# Antibody mutations against an OB domain-containing protein

The target was an OB domain-containing protein from a Candidatus Woesearchaeota archaeon.

Target sequence: MPIEQPPKQQFKKRDPSKQVLVKNLDKDMKRISLVGTIVTKNDSILSFLLDDGTGTVNVIINDADLFGQLTEGQIVRVMGRIWGEEADIEIQGDIVQDFSKLDMTLFKQVFS

Starting antibody Fv, numbered sequentially along each chain: VH: EVQLVESGGGLVQPGKSLKLSCEASGFDFSKSGFHWVRQAPGRGLESVAYINAKGDKIKYADAVKGRFTVSRDNAKNLLFLQMNILKSEDTAMYYCARGKNRLQYWGQGTMVTVSS VL: DIQMTQSPSSLPASLGDRVTINCQASQDIDGPVNWYQQKPGKAPKLLIYYLSNLADGVPSRFSGSGSGRDSSFTISSLESEDIGSYYCQQADDSPYTFGPGTKLEIK

Structure prediction before any mutation:
Amino acid sequence: MPIEQPPKQQFKKRDPSKQVLVKNLDKDMKRISLVGTIVTKNDSILSFLLDDGTGTVNVIINDADLFGQLTEGQIVRVMGRIWGEEADIEIQGDIVQDFSKLDMTLFKQVFS
Amino acid sequence: EVQLVESGGGLVQPGKSLKLSCEASGFDFSKSGFHWVRQAPGRGLESVAYINAKGDKIKYADAVKGRFTVSRDNAKNLLFLQMNILKSEDTAMYYCARGKNRLQYWGQGTMVTVSS
Amino acid sequence: DIQMTQSPSSLPASLGDRVTINCQASQDIDGPVNWYQQKPGKAPKLLIYYLSNLADGVPSRFSGSGSGRDSSFTISSLESEDIGSYYCQQADDSPYTFGPGTKLEIK
């Protein structure tokens, strides 16, 4: 029997995110998804360096509450928009998801 | 210090050509894209041409497509705008501006006047 | 091409006022909007990029926000050096088009 899904809210008209590696970033890929480790944070400009093992890229999170929840060494998935120059590619991050095993274990302990 | 200096503007008759130059210093020119942005007297801003760092991706505003050609010489840190078949509506201050998605650095501009 | 509109075209205001300038795209762009200040006789200066990010050295009294087709630029407390024209620019799709500008005047 088919199950009818509830309608979803559509807020945006833009390209879907593509799962990529830092080494393969192409500025024509407007929206992307990356998984990597937060290496350094710069609190004054709300940015961090993401390392996925193939390279590093700066990610800007202009949401101070979200940025403040992030820690160096955390493994995250970042979804956002490619921004900047060819040699200075940056990501405007819209969504950051915790992908750390330690964080997931700790999260279950805290909320169970 | 990032510096961009435009040159080559002047008074020219309709239908004629001019070539603008922008000389860059204080950064690695070969790793930056550029816009030519114009502003008619008392009017707003218009990006007329974009060229990426390698020079293999170029975009033009519709109003200048087929008449203007942007190019670059990465060995000499020079950006060019060849303007052909000039019209009175091309009269403007022409700026070179460093960047793609945001224009952080601008030159002082060079004035182009197209008049009979 | 994406067309940008701005309102108001001219904005007289007093020192200390909260000032807001609006910009609208001809289609949903959701985020990649920049704001520039241009003082008379000078080249434009980048103030805000990607909707809400302050450019280097820009005072915190400047801010931006928006969603969809709409974006806004705010000066929380107007200062005398803020006289000039303000332009939005979409950077969603080439050519990256500017709004027509808003002339901010101190009363």

All structures and binding outcomes here were computed by a predictive model, not measured.

## Design 1: heavy p.Lys31Met and light p.Asn53Tyr

This design was predicted to bind more weakly than its parent, the starting antibody. Heavy Lys31 in CDR-H1 had rested against target Ala87, and light Asn53 in CDR-L2 had hydrogen-bonded to target Gln92. Tyrosine may have been too bulky to replace that small amide, but no reliable pose emerged to show it.

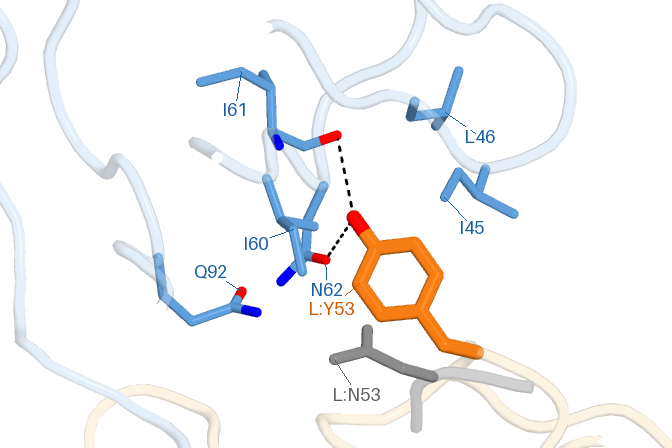
Light p.Asn53Tyr near target Ile60, Asn62 and Gln92, with the old side chain gray, the new one orange and target residues blue. In every panel, a dashed line is a polar contact in that particular model; the text goes by what most predictions agree on, which may be fewer bonds.

## Design 2: heavy p.Asn101Trp and light p.Tyr50Ser

The model predicted far weaker binding and could not place the antibody with confidence. Heavy Asn101 in CDR-H3 had lain against target Trp83 and hydrogen-bonded to the backbone of target Gly84. Light Tyr50 in CDR-L2 had covered target Arg81, Trp83 and Gln92, all on strands. Tryptophan could have crowded one side of Trp83 while serine left a gap on the other.

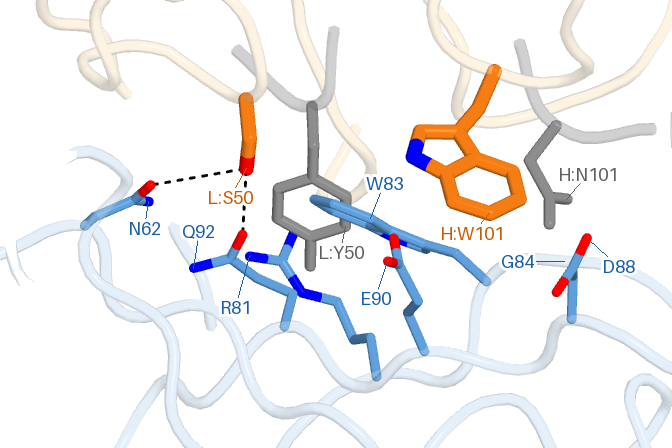
Light p.Tyr50Ser and heavy p.Asn101Trp around target Arg81, Trp83, Gly84 and Gln92.

## Design 3: light p.Pro32Ala and light p.Asp93Glu

Together, these mutations were predicted to make the antibody bind more tightly. In CDR-L1, light Pro32 had touched target Arg81 and Trp83, and alanine kept only the tryptophan contact. In CDR-L3, light Asp93 had lacked a steady partner, whereas glutamate, one methylene longer, formed a salt bridge with target Lys30. The extra reach plausibly helped, though neither mutation was tested alone. This design became the parent.

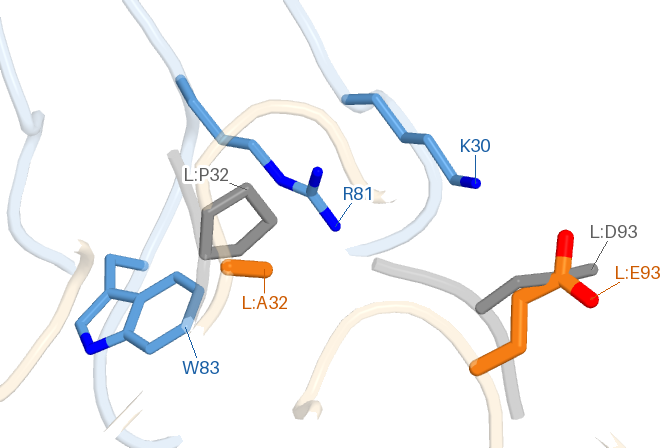
Light p.Pro32Ala and p.Asp93Glu with target Lys30, Arg81 and Trp83.

## Design 4: light p.Ala32Leu and light p.Ser52Arg

Predicted binding was much weaker than the parent's. Light Ala32 had sat against target Trp83, while light Ser52 in CDR-L2 had hydrogen-bonded to target Asn62, including through a backbone contact. Both replacements were considerably larger, so crowding was a reasonable suspicion, although the resulting pose was too uncertain to confirm it.

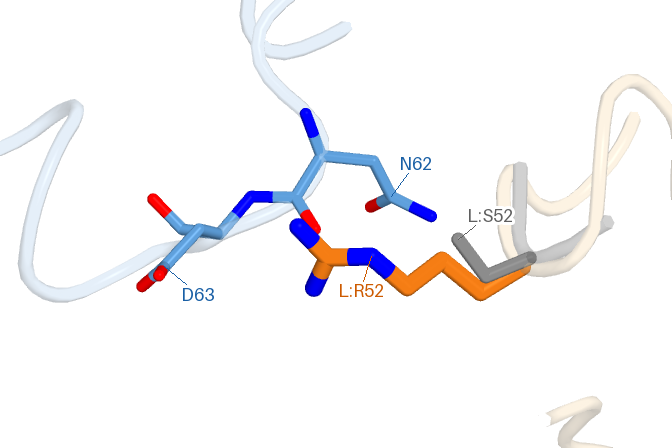
Light p.Ser52Arg, overlaid on the parent's pose, near target Asn62 and Asp63.

## Design 5: light p.Asp28Pro and light p.Ser52Glu

This variant was expected to bind more weakly. Light Asp28 in CDR-L1 had no persistent contact in this parent, and proline made none either. Glutamate at light 52 only grazed target Asn62, giving up serine's hydrogen bonds. Elsewhere, light Ala91 gained a backbone hydrogen bond to target Arg81, while heavy Lys100 lost one to target Glu85. The lost bonds may have outweighed the new one.

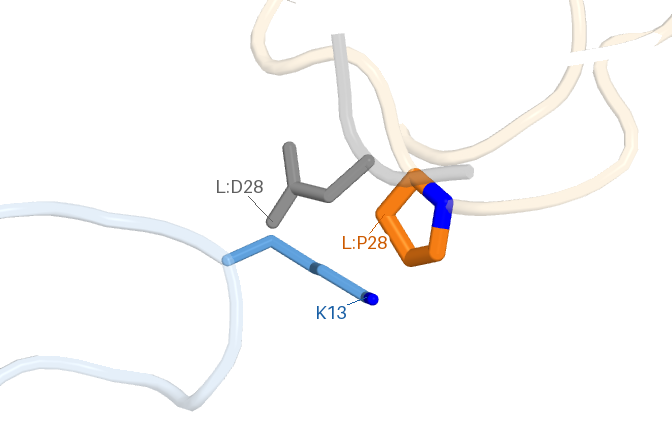
Light p.Asp28Pro near target Lys13.

## Design 6: heavy p.Asn101Ser and light p.Ile29Ala

Shortening these side chains weakened predicted binding and left the pose unresolved. Heavy Asn101 had packed against target Trp83, which serine might have struggled to reach. Light Ile29 had only brushed target Arg81, so any cost of alanine may have come from poorer support for its own loop, CDR-L1.

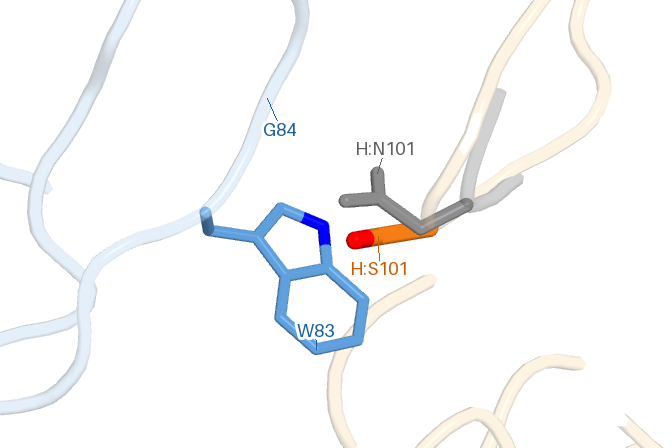
Heavy p.Asn101Ser beside target Trp83 and Gly84.

## Design 7: heavy p.Asn52Arg and heavy p.Asn101Phe

The pair was predicted to bind far more weakly, with no dependable pose. Heavy Asn52 in CDR-H2 had made only marginal contact with target Glu86. Arginine might have complemented that acid, but the target also presented Lys27 in this region. At heavy 101, phenylalanine replaced the amide against target Trp83 with a larger ring that could not hydrogen-bond.

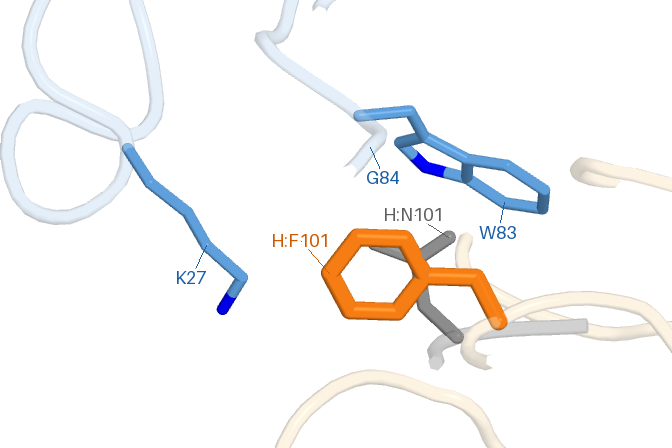
Heavy p.Asn101Phe near target Lys27, Trp83 and Gly84.

## Design 8: light p.Asp28Thr and light p.Asn53Asp

Weaker binding was predicted for this design, whose placement remained uncertain. Light Asp28 had no steady contact to lose, but light Asn53 had hydrogen-bonded to both target Asn62 and Gln92. Aspartate has nearly the same shape as asparagine, yet adds a charge and lacks the side-chain hydrogen-bond donor, which may have suited these neutral amides poorly.

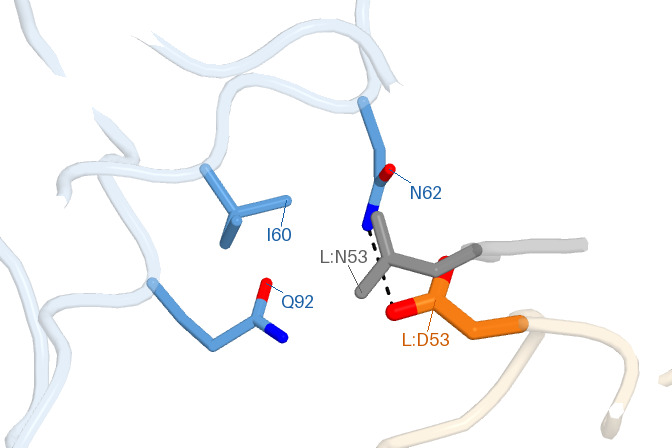
Light p.Asn53Asp with target Ile60, Asn62 and Gln92.

## Design 9: heavy p.Gly33Lys and light p.Ser52Asp

Predicted affinity fell steeply, and no trustworthy pose was found. Heavy Gly33 in CDR-H1 had made no lasting target contact, but lysine demanded room where there had been no side chain. Aspartate replaced the hydroxyl of light Ser52, a hydrogen-bond partner of target Asn62, with a carboxylate. Either change could have disturbed the fit.

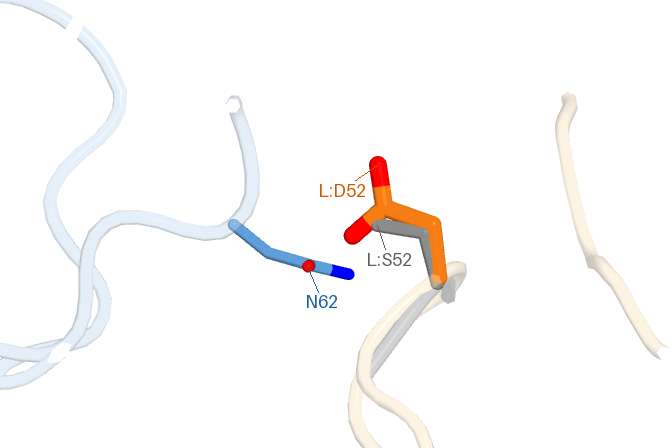
Light p.Ser52Asp, superimposed on the parent's pose, beside target Asn62.

## Design 10: heavy p.Lys57Glu and heavy p.Asn101Tyr

This combination was modelled as binding much more weakly, without a settled pose. Heavy Lys57 in CDR-H2 had no steady contact in this parent, but had paired with target Asp28 in the starting antibody, so reversing its charge risked repulsion. Tyrosine followed tryptophan and phenylalanine at heavy 101, and their shared result suggested too little room for a ring beside target Trp83.

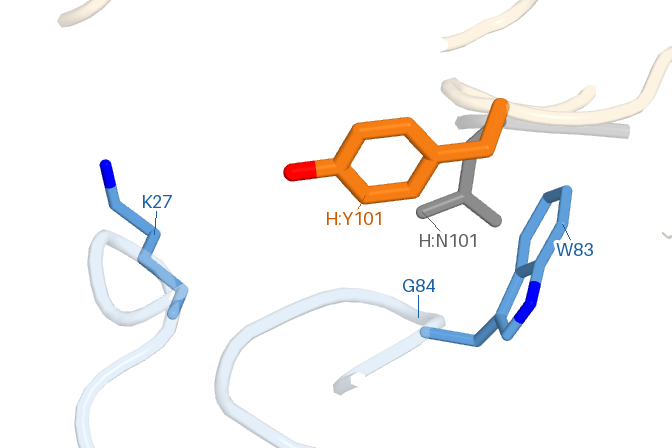
Heavy p.Asn101Tyr near target Lys27, Trp83 and Gly84.

## Design 11: heavy p.Lys100His and light p.Val33Leu

The model predicted that this design would bind more tightly. Heavy Lys100 in CDR-H3 had offered only a backbone hydrogen bond to target Glu85. Histidine kept it and also packed against and hydrogen-bonded to target Lys27, which gained a further bond from heavy Asn101. A largely neutral ring probably suited that lysine better than another positive charge. Light position 33 in CDR-L1 had no steady target contact with either residue, though leucine may have helped indirectly. Both mutations were carried forward.

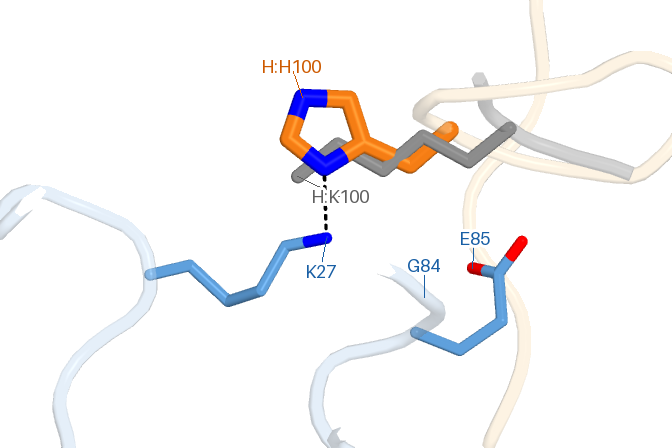
Heavy p.Lys100His with target Lys27, Gly84 and Glu85.

## Design 12: heavy p.Ser32Arg and heavy p.Asn52Asp

Predicted binding was about unchanged, and the parent was kept. Heavy Ser32 in CDR-H1 had lacked a steady contact, whereas arginine lay against target Glu85 and Ala87 and formed salt bridges with Glu85 and Asp88. Heavy Asp52 paired with target Lys27 in place of asparagine's faint contact with Glu86.

The pose shifted, however. Heavy Gly33, Lys57 and His100 picked up contacts with target Glu85, Asp28 and Gly84, respectively. Heavy Lys31 left target Ala87, heavy His100 lost its backbone bond to target Glu85, and heavy Asn101 released target Lys27. Gains and losses apparently balanced.

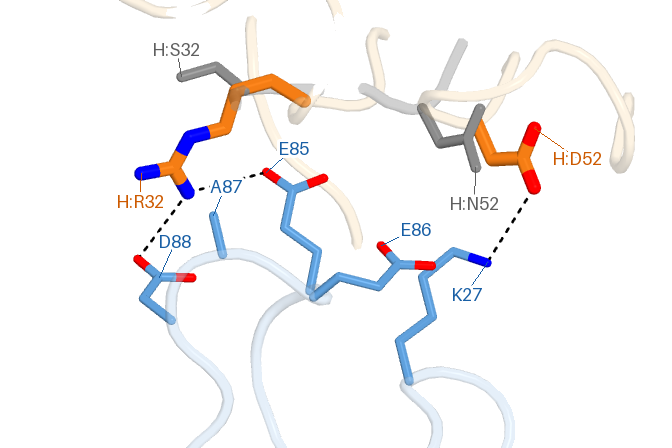
Heavy p.Ser32Arg and p.Asn52Asp among target Lys27, Glu85, Glu86, Ala87 and Asp88.

## Design 13: heavy p.Asn52Lys and light p.Tyr50Gln

These mutations were predicted to weaken binding greatly, and the complex could not be modelled reliably. Glutamine lacked the broad ring that light Tyr50 had laid across target Arg81, Trp83 and Gln92. Lysine, like arginine earlier, replaced the glancing contact of heavy Asn52 with target Glu86 by a positive charge that target Lys27 might have repelled.

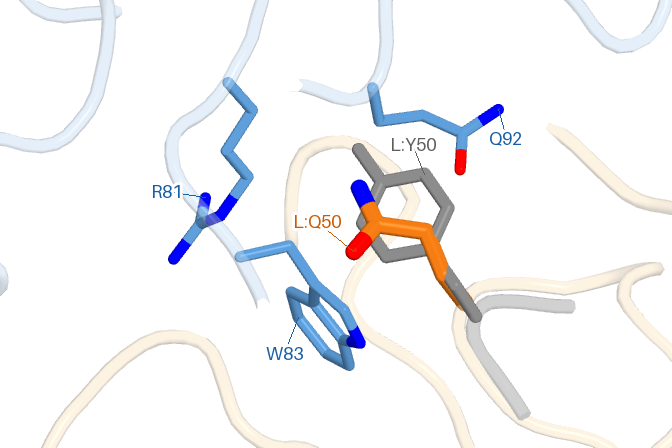
Light p.Tyr50Gln with target Arg81, Trp83 and Gln92.

## Design 14: heavy p.Asn52Tyr and light p.Asp30Gln

This design was expected to bind about as tightly as the parent, which remained in place. Heavy Tyr52 packed against target Glu86, which asparagine had scarcely reached, and hydrogen-bonded to target Asp28. In CDR-L1, light Asp30 had formed salt bridges with target Arg14, Arg31 and Arg81; glutamine instead touched and hydrogen-bonded to target Asp15. Light Asp28 also lost a salt bridge to target Arg14. The tyrosine may have compensated, or those charge pairs may have contributed little.

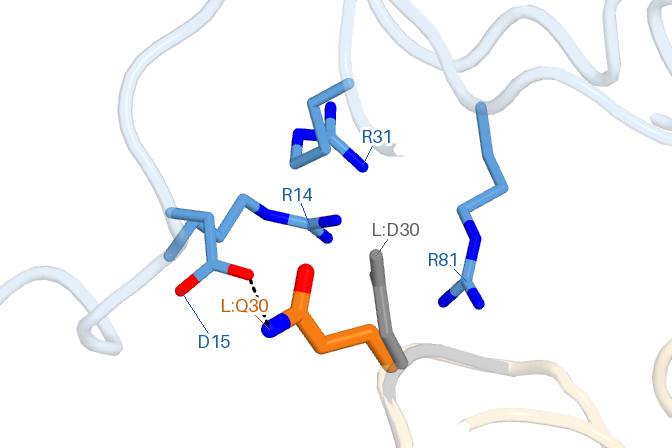
Light p.Asp30Gln near target Arg14, Asp15, Arg31 and Arg81.

## Design 15: heavy p.Arg102Lys and light p.Ser52Asp

Much weaker binding was predicted. Heavy Arg102 in CDR-H3 had formed a salt bridge with target Glu90, whereas lysine lay against target Trp83. Light Asp52 retained a hydrogen bond to target Asn62. Heavy Gly33, heavy Arg98 and light Tyr49 gained bonds to target Glu85, Asp88 and Glu90, respectively, while heavy Lys31, His100 and Asn101 lost the same contacts as in design 12. These exchanges did not explain so large a decline, but every charged replacement of light Ser52 had now accompanied a predicted loss.

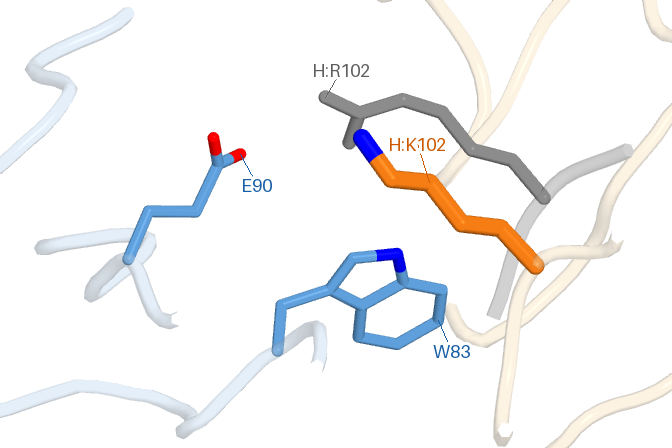
Heavy p.Arg102Lys between target Trp83 and Glu90.

## Design 16: heavy p.Lys31His and light p.Ala32Leu

The variant was predicted to bind far more weakly and had no well-defined pose. Heavy Lys31 had leaned on target Ala87, and light Ala32 on target Trp83. Leucine at light 32 had now accompanied a large predicted loss with different partner mutations, suggesting a space that admitted alanine or compact proline but not a longer, branched side chain.

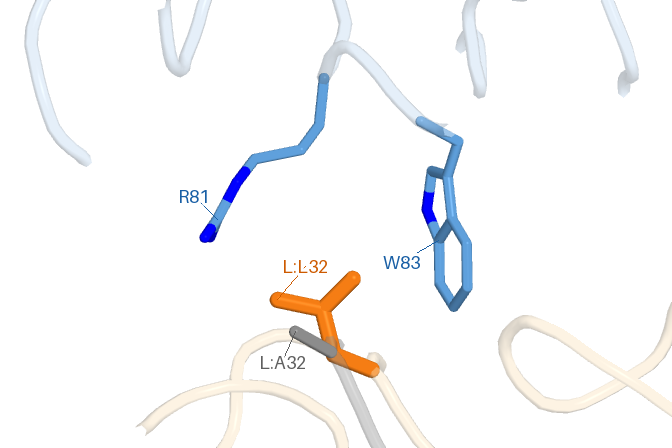
Light p.Ala32Leu beside target Arg81 and Trp83.

## Design 17: heavy p.Ser32Arg and heavy p.Arg102Ser

This pairing was predicted to bind more tightly. Heavy Arg32 again formed salt bridges with target Glu85 and Asp88, where serine had made no steady contact. Heavy Ser102 gave up arginine's bridge to target Glu90 and only skimmed Trp83. Heavy Gly33 gained a backbone bond to target Glu85, and light Asn34 settled against target Trp83. Heavy His100 traded its backbone bond with target Glu85 for a bond to the Gly84 backbone, and heavy Asn101 lost its bond to target Lys27.

Because heavy Arg32 had brought no net gain in design 12, its benefit seemed to depend on context; perhaps the smaller residue at heavy 102 let the loops settle. This design became the parent.

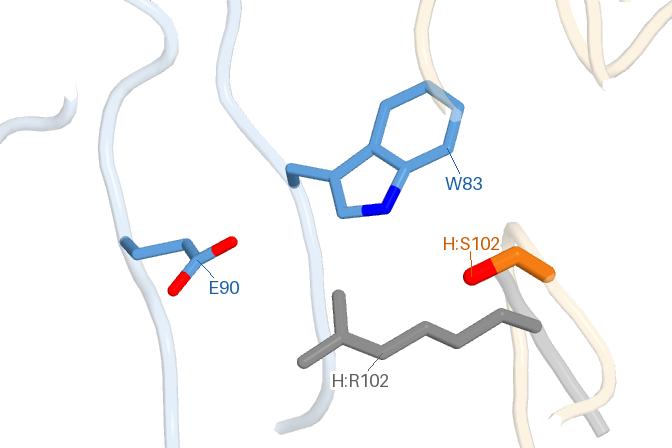
Heavy p.Arg102Ser near target Trp83 and Glu90.

## Design 18: heavy p.Asn101Gln and light p.Leu51Thr

Predicted affinity stayed about level, so neither mutation was retained. Heavy Gln101 preserved asparagine's contacts with target Trp83 and the Gly84 backbone, adding hydrogen bonds to target Lys27 and the Ile82 backbone. Heavy His100 switched its hydrogen bond from target Gly84 to Lys27, and light Asn34 left target Trp83. Light position 51 in CDR-L2 had no steady contact before or after. Keeping an amide probably explained why heavy 101 tolerated this change.

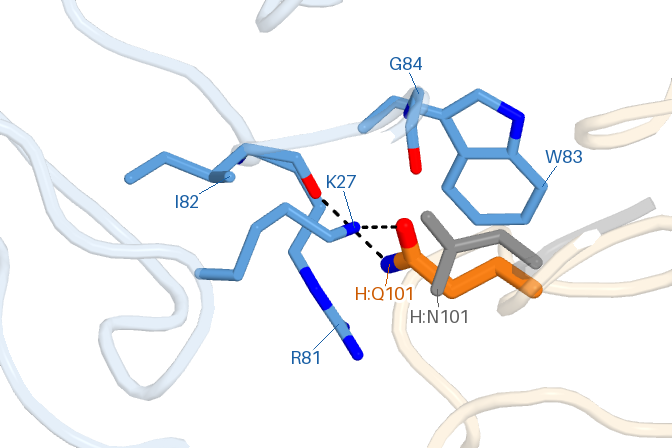
Heavy p.Asn101Gln with target Lys27, Arg81, Ile82, Trp83 and Gly84.

## The final design and the target's preferences

Design 17 was the best overall, with a confidently modelled interface and much tighter predicted binding than the starting antibody. It carried heavy p.Ser32Arg, p.Lys100His and p.Arg102Ser, and light p.Pro32Ala, p.Val33Leu and p.Asp93Glu.

Final sequence: VH: EVQLVESGGGLVQPGKSLKLSCEASGFDFSKRGFHWVRQAPGRGLESVAYINAKGDKIKYADAVKGRFTVSRDNAKNLLFLQMNILKSEDTAMYYCARGHNSLQYWGQGTMVTVSS VL: DIQMTQSPSSLPASLGDRVTINCQASQDIDGALNWYQQKPGKAPKLLIYYLSNLADGVPSRFSGSGSGRDSSFTISSLESEDIGSYYCQQADESPYTFGPGTKLEIK

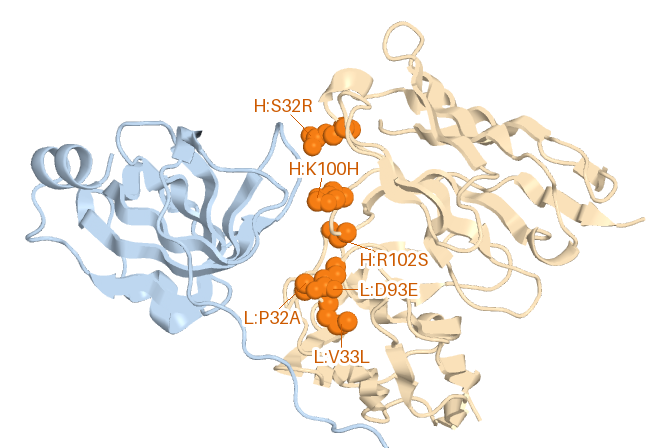
The final complex, with the target pale blue, the antibody pale orange and side chains that differ from the start as orange spheres.

Since mutations came in pairs, preferences at single positions remained inferences. The predictions favored a close fit around target Trp83: an aromatic ring at light 50, a small residue at light 32 and an amide at heavy 101, supported by light Asn34, Tyr49 and Ala91. Target Asn62 and Gln92 were best served by the small, neutral hydrogen-bonding residues light Ser52 and Asn53.

Around this center, the predictions favored matching charges. Light Asp30, Asp92 and Glu93 faced the basic patch of target Lys30, Arg31 and Arg81, although Asp30 appeared replaceable. Heavy Arg32, accompanied by Ser102, engaged the acidic loop at target Glu85 and Asp88. Heavy Lys57 paired with target Asp26 and Asp28, and heavy His100 lay against target Lys27. The salt bridge to target Glu90 could be spared.

The predictions disfavored aromatic rings or serine at heavy 101, leucine at light 32, loss of the ring at light 50, charge at light 52, tyrosine or aspartate at light 53, and positive charge at heavy 52.